User: How can an antibody grip a site that combines exposed strand backbone, an acidic side chain and a greasy patch beside a helix? The target is coenzyme PQQ synthesis protein D (PqqD) from Actinomycetes.

Target sequence: MILALADGVSFRQTNTGLVMLFNRVSGIMYELNETAAEIAKIVADGATRLDELVDRMCVAFDGDSALIGEDTRRFVSDFIKLGIVTAREGED

Starting antibody Fv: VH: QVQLVQSGAEVKKPGSSVKVSCEASGVTLNNGAISWVRQAPGQGLEWMGGIIIVFGTTNYAQKFQGRVTITADGLTSTVYMELSRLRSEDTAVYFCARGGHGGIIIVLAFGIWGQGTMVTVSA VL: DIQMTQSPSSLSASVGDRVTITCRASQSISNKVNWYQQKPGKAPSLLIFSTSNLQSGVPSRFSGSGSGTDFTLTISSLQPEDFATYYCQQIYFLPVTFGQGTKVEIK

A model of the two together, with the target as the first chain:
Amino acid sequence: MILALADGVSFRQTNTGLVMLFNRVSGIMYELNETAAEIAKIVADGATRLDELVDRMCVAFDGDSALIGEDTRRFVSDFIKLGIVTAREGED
Amino acid sequence: QVQLVQSGAEVKKPGSSVKVSCEASGVTLNNGAISWVRQAPGQGLEWMGGIIIVFGTTNYAQKFQGRVTITADGLTSTVYMELSRLRSEDTAVYFCARGGHGGIIIVLAFGIWGQGTMVTVSA
Amino acid sequence: DIQMTQSPSSLSASVGDRVTITCRASQSISNKVNWYQQKPGKAPSLLIFSTSNLQSGVPSRFSGSGSGTDFTLTISSLQPEDFATYYCQQIYFLPVTFGQGTKVEIK
Repeated sequence: MILALADGVSFRQTNTGLVMLFNRVSGIMYELNETAAEIAKIVADGATRLDELVDRMCVAFDGDSALIGEDTRRFVSDFIKLGIVTAREGED
Repeated sequence: QVQLVQSGAEVKKPGSSVKVSCEASGVTLNNGAISWVRQAPGQGLEWMGGIIIVFGTTNYAQKFQGRVTITADGLTSTVYMELSRLRSEDTAVYFCARGGHGGIIIVLAFGIWGQGTMVTVSA
Repeated sequence: DIQMTQSPSSLSASVGDRVTITCRASQSISNKVNWYQQKPGKAPSLLIFSTSNLQSGVPSRFSGSGSGTDFTLTISSLQPEDFATYYCQQIYFLPVTFGQGTKVEIK
């Protein structure tokens, strides 16, 4: 599974660390917590395999790798449902 | 937990202005976006406008354009709504509201509300 | 501005009944509808966002559906604590608009 930001989604981080996503097509704006923000930053930098994203999240955050991986997959699912992230079958 | 605490009830004369405060408290040092919603006695909900605090960006419903001003003080985590040229029809409870809990918050899906501020406009 | 029209304006039902509240938008708003519950003297409480997603802590007897212009809130088995007024909200177009409300009374 290869992840990318949907067309029309912009990503802004403030000097206070708050991260905002704006969908230019729908006009909907989102506020992200620290975990969701890191996922969005990684995916915004370029098309990203889901297993690579999970690995990078386990490096970025302290804790149980299985729990971090579960949380990462849950946020990705939510991002896809919201139309913020697109997913396609990967060429592994 | 983020809580929104509003200033107390006000009684105003027609033609005057009112300024209602909404203070955020809890572990969050900034509120991303705050909206104001009013409700006249026995009536439904009416969105007045909102502010994206960190950017200072405001958007007002056309009905209130020119009469409403929403401002923020990031140092105190307080948002203000001022409504000018008050009429008896402006008698309502005024709520501040924001996106709720979670890691992905839809800004205009109001999961957290202030307690409301009753503003009564009477001669 | 997008008009949101709720139906009915009020209803009476018994505990255990299935209750359906509808909301119709004056034009297509995709799935960008939220639902709120408000009890007397209280601020509204978010129940459902993006048509069908339950807010955390909301009982599973609440569900939402619809798309385009027609949306429903369903309470599968009405409980005494569900006595309240319910509002739909669209956030697809600015200004944000709410339905006029549906008062649910328990017999």

Model: It needs hydrogen bonds, a complementary charge and nonpolar packing. The structures and binding effects here are presumably reasonable estimates from structure prediction, not measurements. HC and LC mark the antibody's heavy and light chains, each numbered sequentially; unprefixed residues belong to the target.

Initially, HC G103, HC I105 and HC V107 in CDR-H3 pair their backbones with N33, E31 and M29, respectively. HC R98 forms a salt bridge with E31, and HC I104 lies against Y30, L32, F75, F79 and L82.

User: What does HC N30→L + HC I52→L + HC V107→S do?

Model: Predicted binding is weaker than at the start. Originally, HC N30 grazes T16 and L18, HC I52 meets M29, and HC V107 rests against M29, Y30 and E31. The variant has no reliable pose. Losing valine's nonpolar surface may hurt, but the three mutations cannot be judged separately.

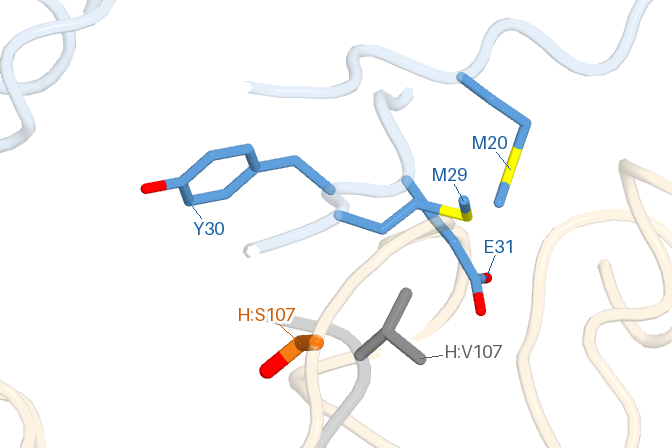
HC V107→S overlaid on the earlier pose, with the old side chain gray, the new one orange, and target M20, M29, Y30 and E31 blue. Throughout, dashed lines are the polar contacts of just the one model drawn; the description keeps to bonds found in a majority of the models.

User: And HC I105→Y?

Model: Computed binding goes down. The isoleucine lies against E31 while their backbones hydrogen-bond. Tyrosine yields no dependable placement; perhaps its ring fits poorly beside the paired strands.

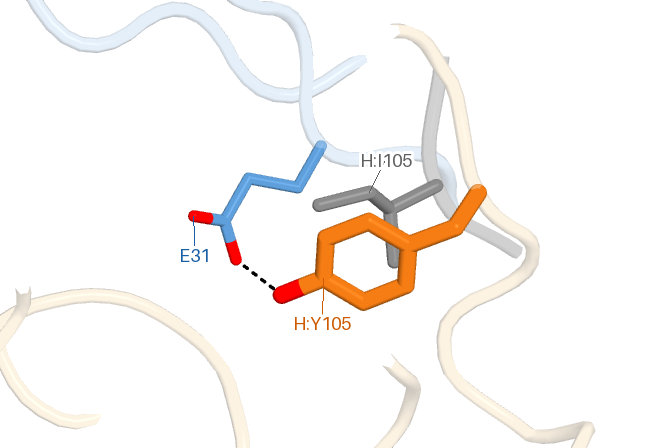
HC I105→Y beside target E31.

User: What about LC Y92→M?

Model: This variant is predicted to bind more tightly and becomes the best design so far. The CDR-L3 tyrosine rests on loop residue S26, whereas methionine only brushes it. That reduced contact does not explain the gain.

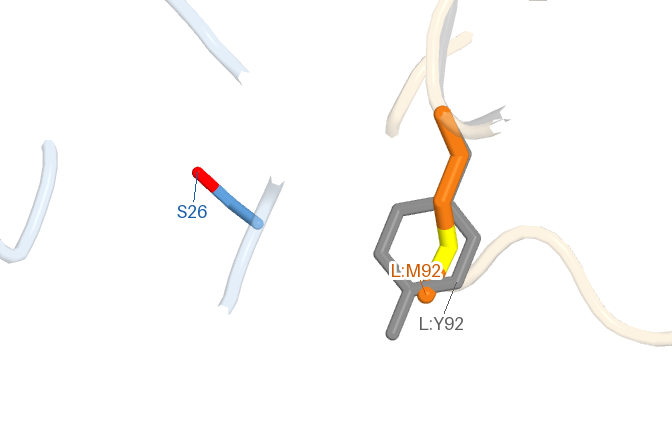
LC Y92→M beside target S26.

User: How does HC V107→F compare with that design?

Model: Predicted binding is much weaker. Valine fits against M29, Y30 and E31, but the phenylalanine variant cannot be placed with confidence. Backbone pairing holds this position close to the target, probably leaving too little room for a ring.

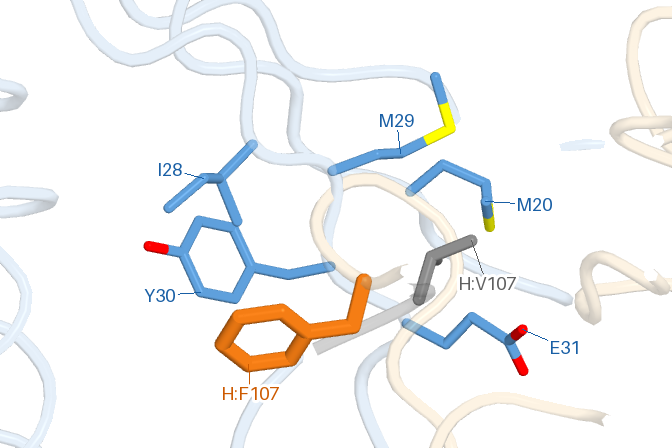
HC V107→F overlaid on the earlier pose, with target M20, I28, M29, Y30 and E31.

User: What happens with HC G103→L?

Model: Computed binding drops sharply. Glycine hydrogen-bonds to the N33 backbone, and no trustworthy pose emerges with leucine. The loop may need a backbone shape that glycine adopts more easily.

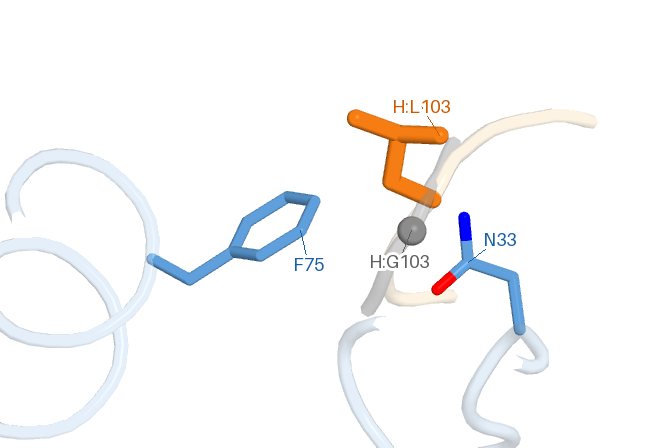
HC G103→L near target N33 and F75.

User: And LC N53→M?

Model: Computed binding goes up, so this mutation joins LC Y92→M. The CDR-L2 asparagine has no consistent partner, while methionine reaches L82 on the helix. A flexible nonpolar side chain plausibly extends the hydrophobic interface, although HC I104 loses its contact with Y30.

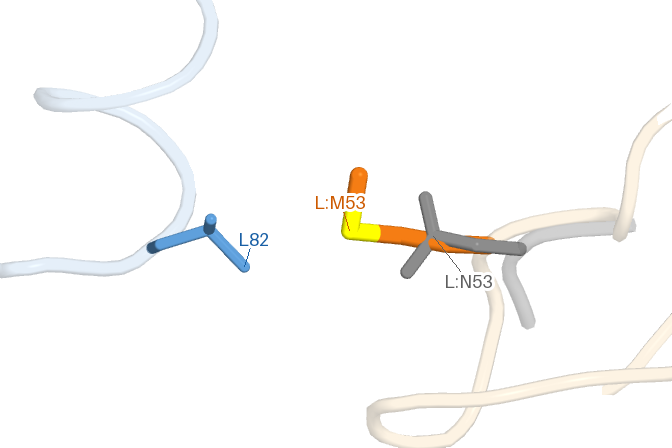
LC N53→M beside target L82.

User: What of HC N31→W + HC V54→L + LC K32→S?

Model: Predicted binding is stronger, and all three enter the best design so far. HC W31 only skims L18, as the asparagine does. In CDR-H2, HC L54 keeps valine's contact with T14 and adds L18. LC S32 gives up most of lysine's contact with I28. Leucine's longer reach may help, but its contribution is not isolated.

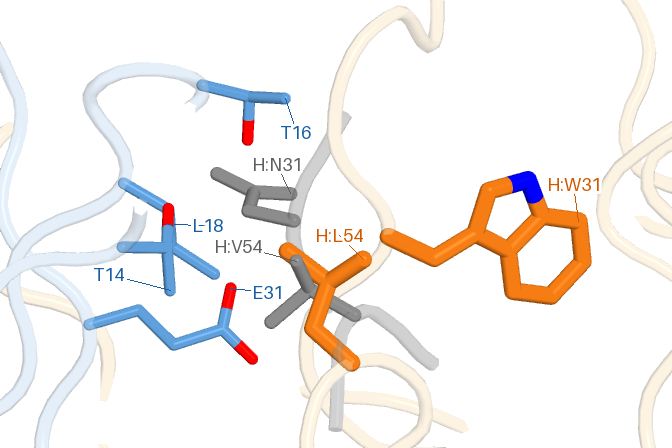
HC V54→L and HC N31→W with target T14, T16, L18 and E31.

User: How does HC V107→L fare?

Model: It is predicted to bind more weakly. Leucine keeps the packing and backbone bond with M29 but trades Y30 and E31 for M20. Elsewhere, LC M53 gains K81, while HC A33 loses its hydrogen bond to E31 and HC I52 loses a contact with M20. Even this modest enlargement seems to disturb its neighbours.

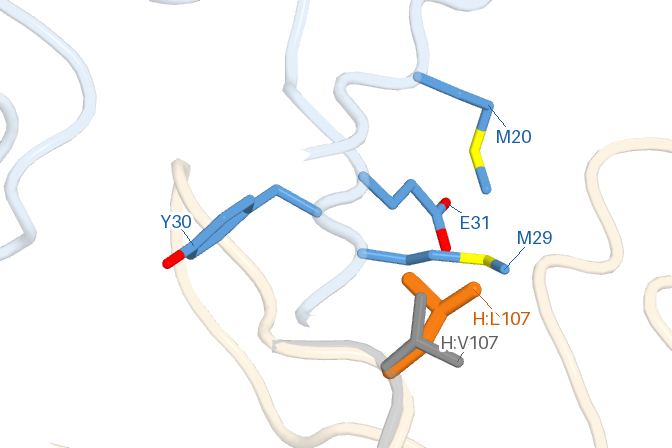
HC V107→L among target M20, M29, Y30 and E31.

User: What about HC G103→D?

Model: Computed binding goes down. Aspartate retains glycine's backbone bond and adds another hydrogen bond to N33, packing against N33 and F75, and a salt bridge with R74. These gains do not account for the result; backbone strain or the cost of stripping water from a charge might outweigh them.

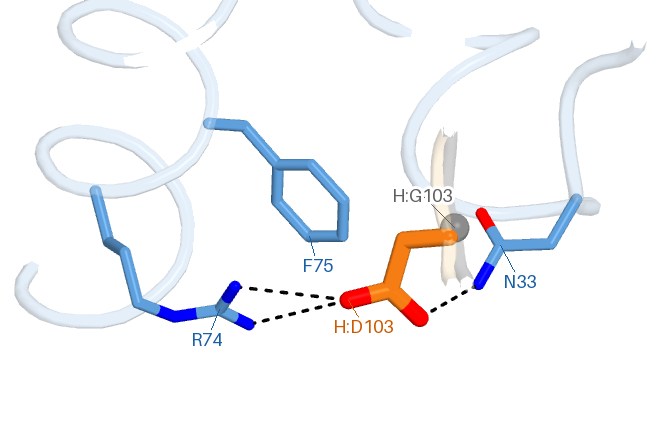
HC G103→D with target N33, R74 and F75.

User: And HC G32→S + HC G103→R + HC I104→V?

Model: Predicted binding is far weaker. HC S32 keeps a faint contact with E31 but not L18. HC R103 loses the N33 backbone bond, instead forming salt bridges with D71 and D78, bonding to the D71 backbone, and lying against F75 and the like-charged R74. HC V104 keeps F79 and L82 and gains Y30, but releases L32 and F75.

HC A33 also loses its bond to E31, HC V107 its E31 packing, and HC I52 its M20 contact. The loop may be drawn away from the strand, though no single mutation can be blamed.

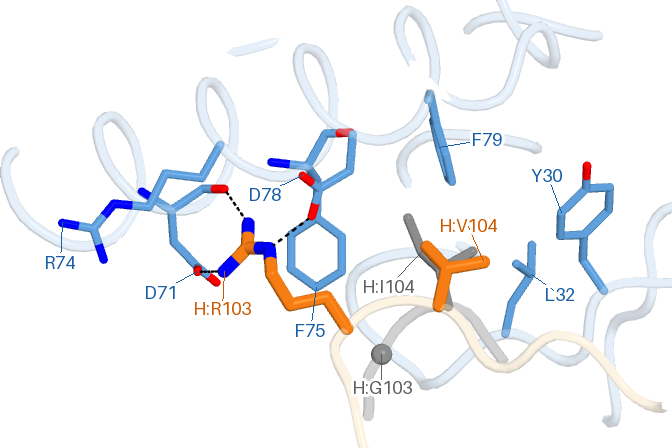
HC I104→V and HC G103→R with target Y30, L32, D71, R74, F75, D78 and F79.

User: What does HC I105→V do?

Model: Computed binding is about the same, and isoleucine stays. Valine preserves the backbone bond to E31 without the side-chain packing, and HC I52 slips off M20. Both side chains are beta-branched and suit an extended strand, which may matter more here than that packing.

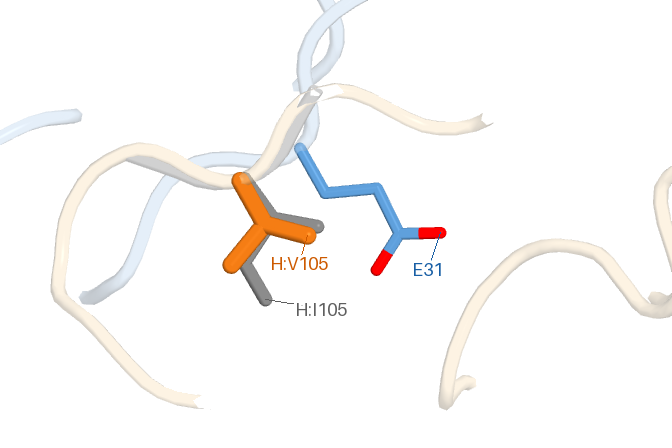
HC I105→V beside target E31.

User: How about LC I91→M?

Model: The variant is predicted to bind much more weakly. This CDR-L3 isoleucine sits against I28, and methionine leaves the complex without a reliable arrangement. Since both are nonpolar, the branched shape probably matters.

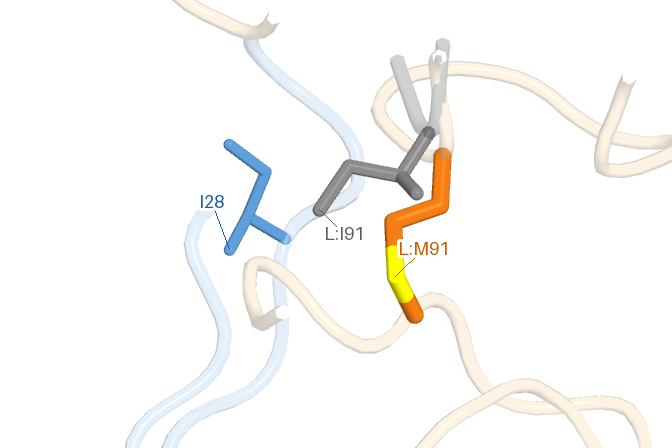
LC I91→M overlaid on the earlier pose, beside target I28.

User: And HC G103→E?

Model: Predicted binding is weaker. Like aspartate, glutamate keeps the N33 backbone bond, contacts N33 and F75, and pairs with R74. Again, the added interactions apparently fail to repay the loss of glycine.

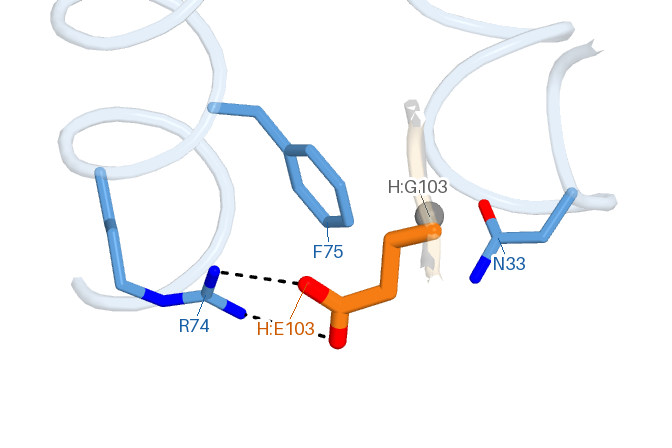
HC G103→E with target N33, R74 and F75.

User: What happens with HC N30→G?

Model: Computed binding is essentially unchanged, so asparagine remains. In the best design so far, this CDR-H1 residue hydrogen-bonds to the T16 backbone and leans on L18. Glycine has no lasting contact, and HC I52 loses M20, suggesting that these interactions contribute little overall.

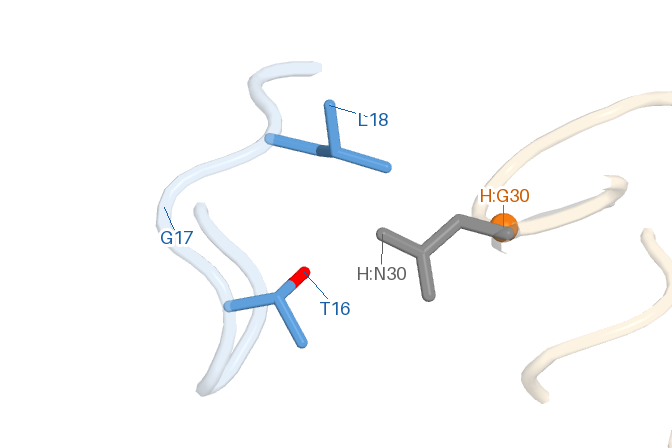
HC N30→G near target T16, G17 and L18.

User: What about HC I105→F?

Model: Computed binding goes down steeply. Isoleucine's packing and backbone bond with E31 give way to an uncertain pose. Together with tyrosine and valine, this suggests that the position accommodates compact branched side chains better than rings.

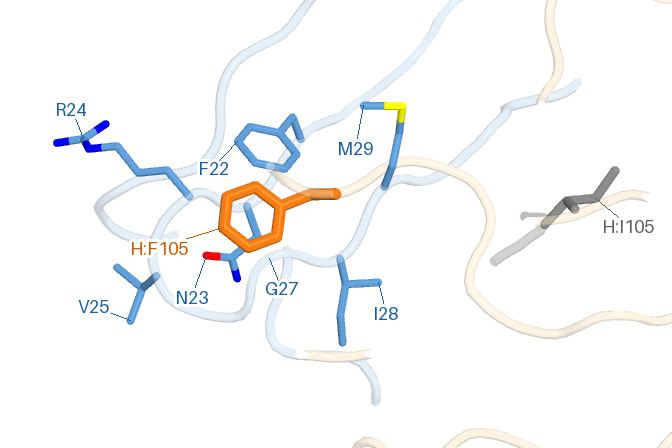
HC I105→F overlaid on the earlier pose, with target F22, N23, R24, V25, G27, I28 and M29.

User: How does HC A33→L + HC R98→I + HC G102→H fare?

Model: It is predicted to bind far more weakly. Beforehand, the HC A33 backbone and HC R98 side chain both hold E31, while HC G102 has no stable partner. The variant's contacts cannot be assigned reliably. Removing the positive charge beside E31 is a plausible cause, but the added bulk at either other position could also matter.

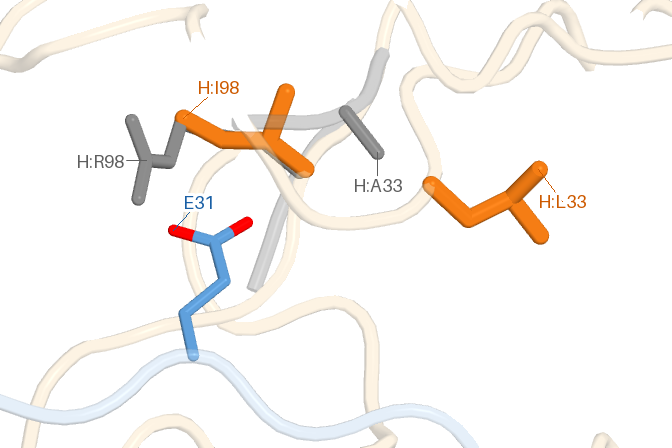
HC A33→L and HC R98→I overlaid on the earlier pose, near target E31.

User: And HC G103→Y?

Model: Predicted binding is much weaker. Tyrosine keeps the N33 backbone bond, spreads across N33, A36, F75 and D78, and hydrogen-bonds to D78. However, HC I104 loses F75, so the ring may gain its contacts at its neighbour's expense.

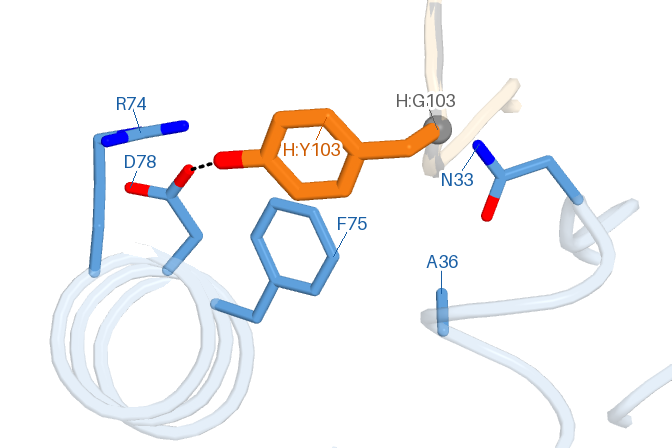
HC G103→Y with target N33, A36, R74, F75 and D78.

User: What does HC V107→N do?

Model: Computed binding falls a long way. Valine bonds to the M29 backbone and fits against M29, Y30 and E31; asparagine gives no convincing pose. Although similar in size, it is polar and less inclined to form strands, which probably suits this spot poorly.

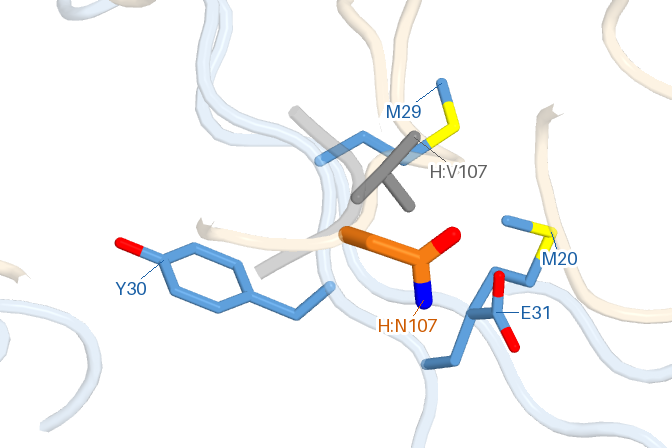
HC V107→N overlaid on the earlier pose, with target M20, M29, Y30 and E31.

User: Which design is best overall?

Model: The one carrying HC N31→W + HC V54→L + LC K32→S + LC N53→M + LC Y92→M. Its predicted binding is far stronger than the starting design's, and its interface is modelled with confidence.

Final sequence: VH: QVQLVQSGAEVKKPGSSVKVSCEASGVTLNWGAISWVRQAPGQGLEWMGGIIILFGTTNYAQKFQGRVTITADGLTSTVYMELSRLRSEDTAVYFCARGGHGGIIIVLAFGIWGQGTMVTVSA VL: DIQMTQSPSSLSASVGDRVTITCRASQSISNSVNWYQQKPGKAPSLLIFSTSMLQSGVPSRFSGSGSGTDFTLTISSLQPEDFATYYCQQIMFLPVTFGQGTKVEIK

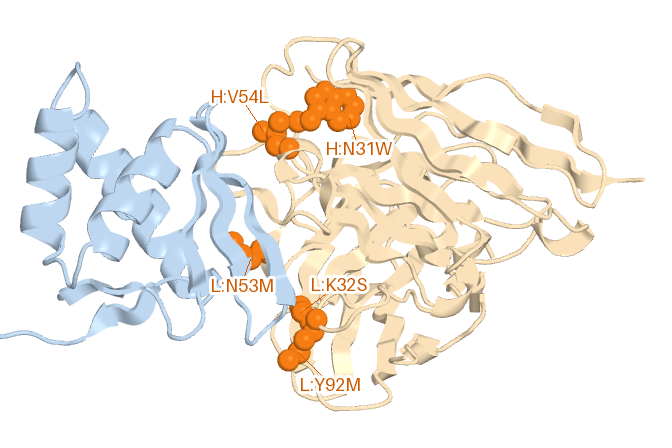
The whole final complex, with the target pale blue, the binder pale orange, and side chains that differ from the start as orange spheres.

User: So what does this target want from a binder?

Model: The predictions favor a CDR-H3 that pairs its backbone with M29, E31 and N33. That means glycine at HC 103, isoleucine or valine at HC 105, and valine at HC 107. HC I104 covers L32, F75, F79 and L82, HC I106 meets Y30, and HC R98 and the HC A33 backbone hold E31, though none of these four is tested alone.

Around that core, they favor nonpolar side chains: isoleucine at LC 91 against I28, methionine at LC 53 against L82, and possibly leucine at HC 54 against T14 and L18. They disfavor replacing HC G103, even for extra contacts, as well as rings at HC 105, larger or polar residues at HC 107, and methionine at LC 91.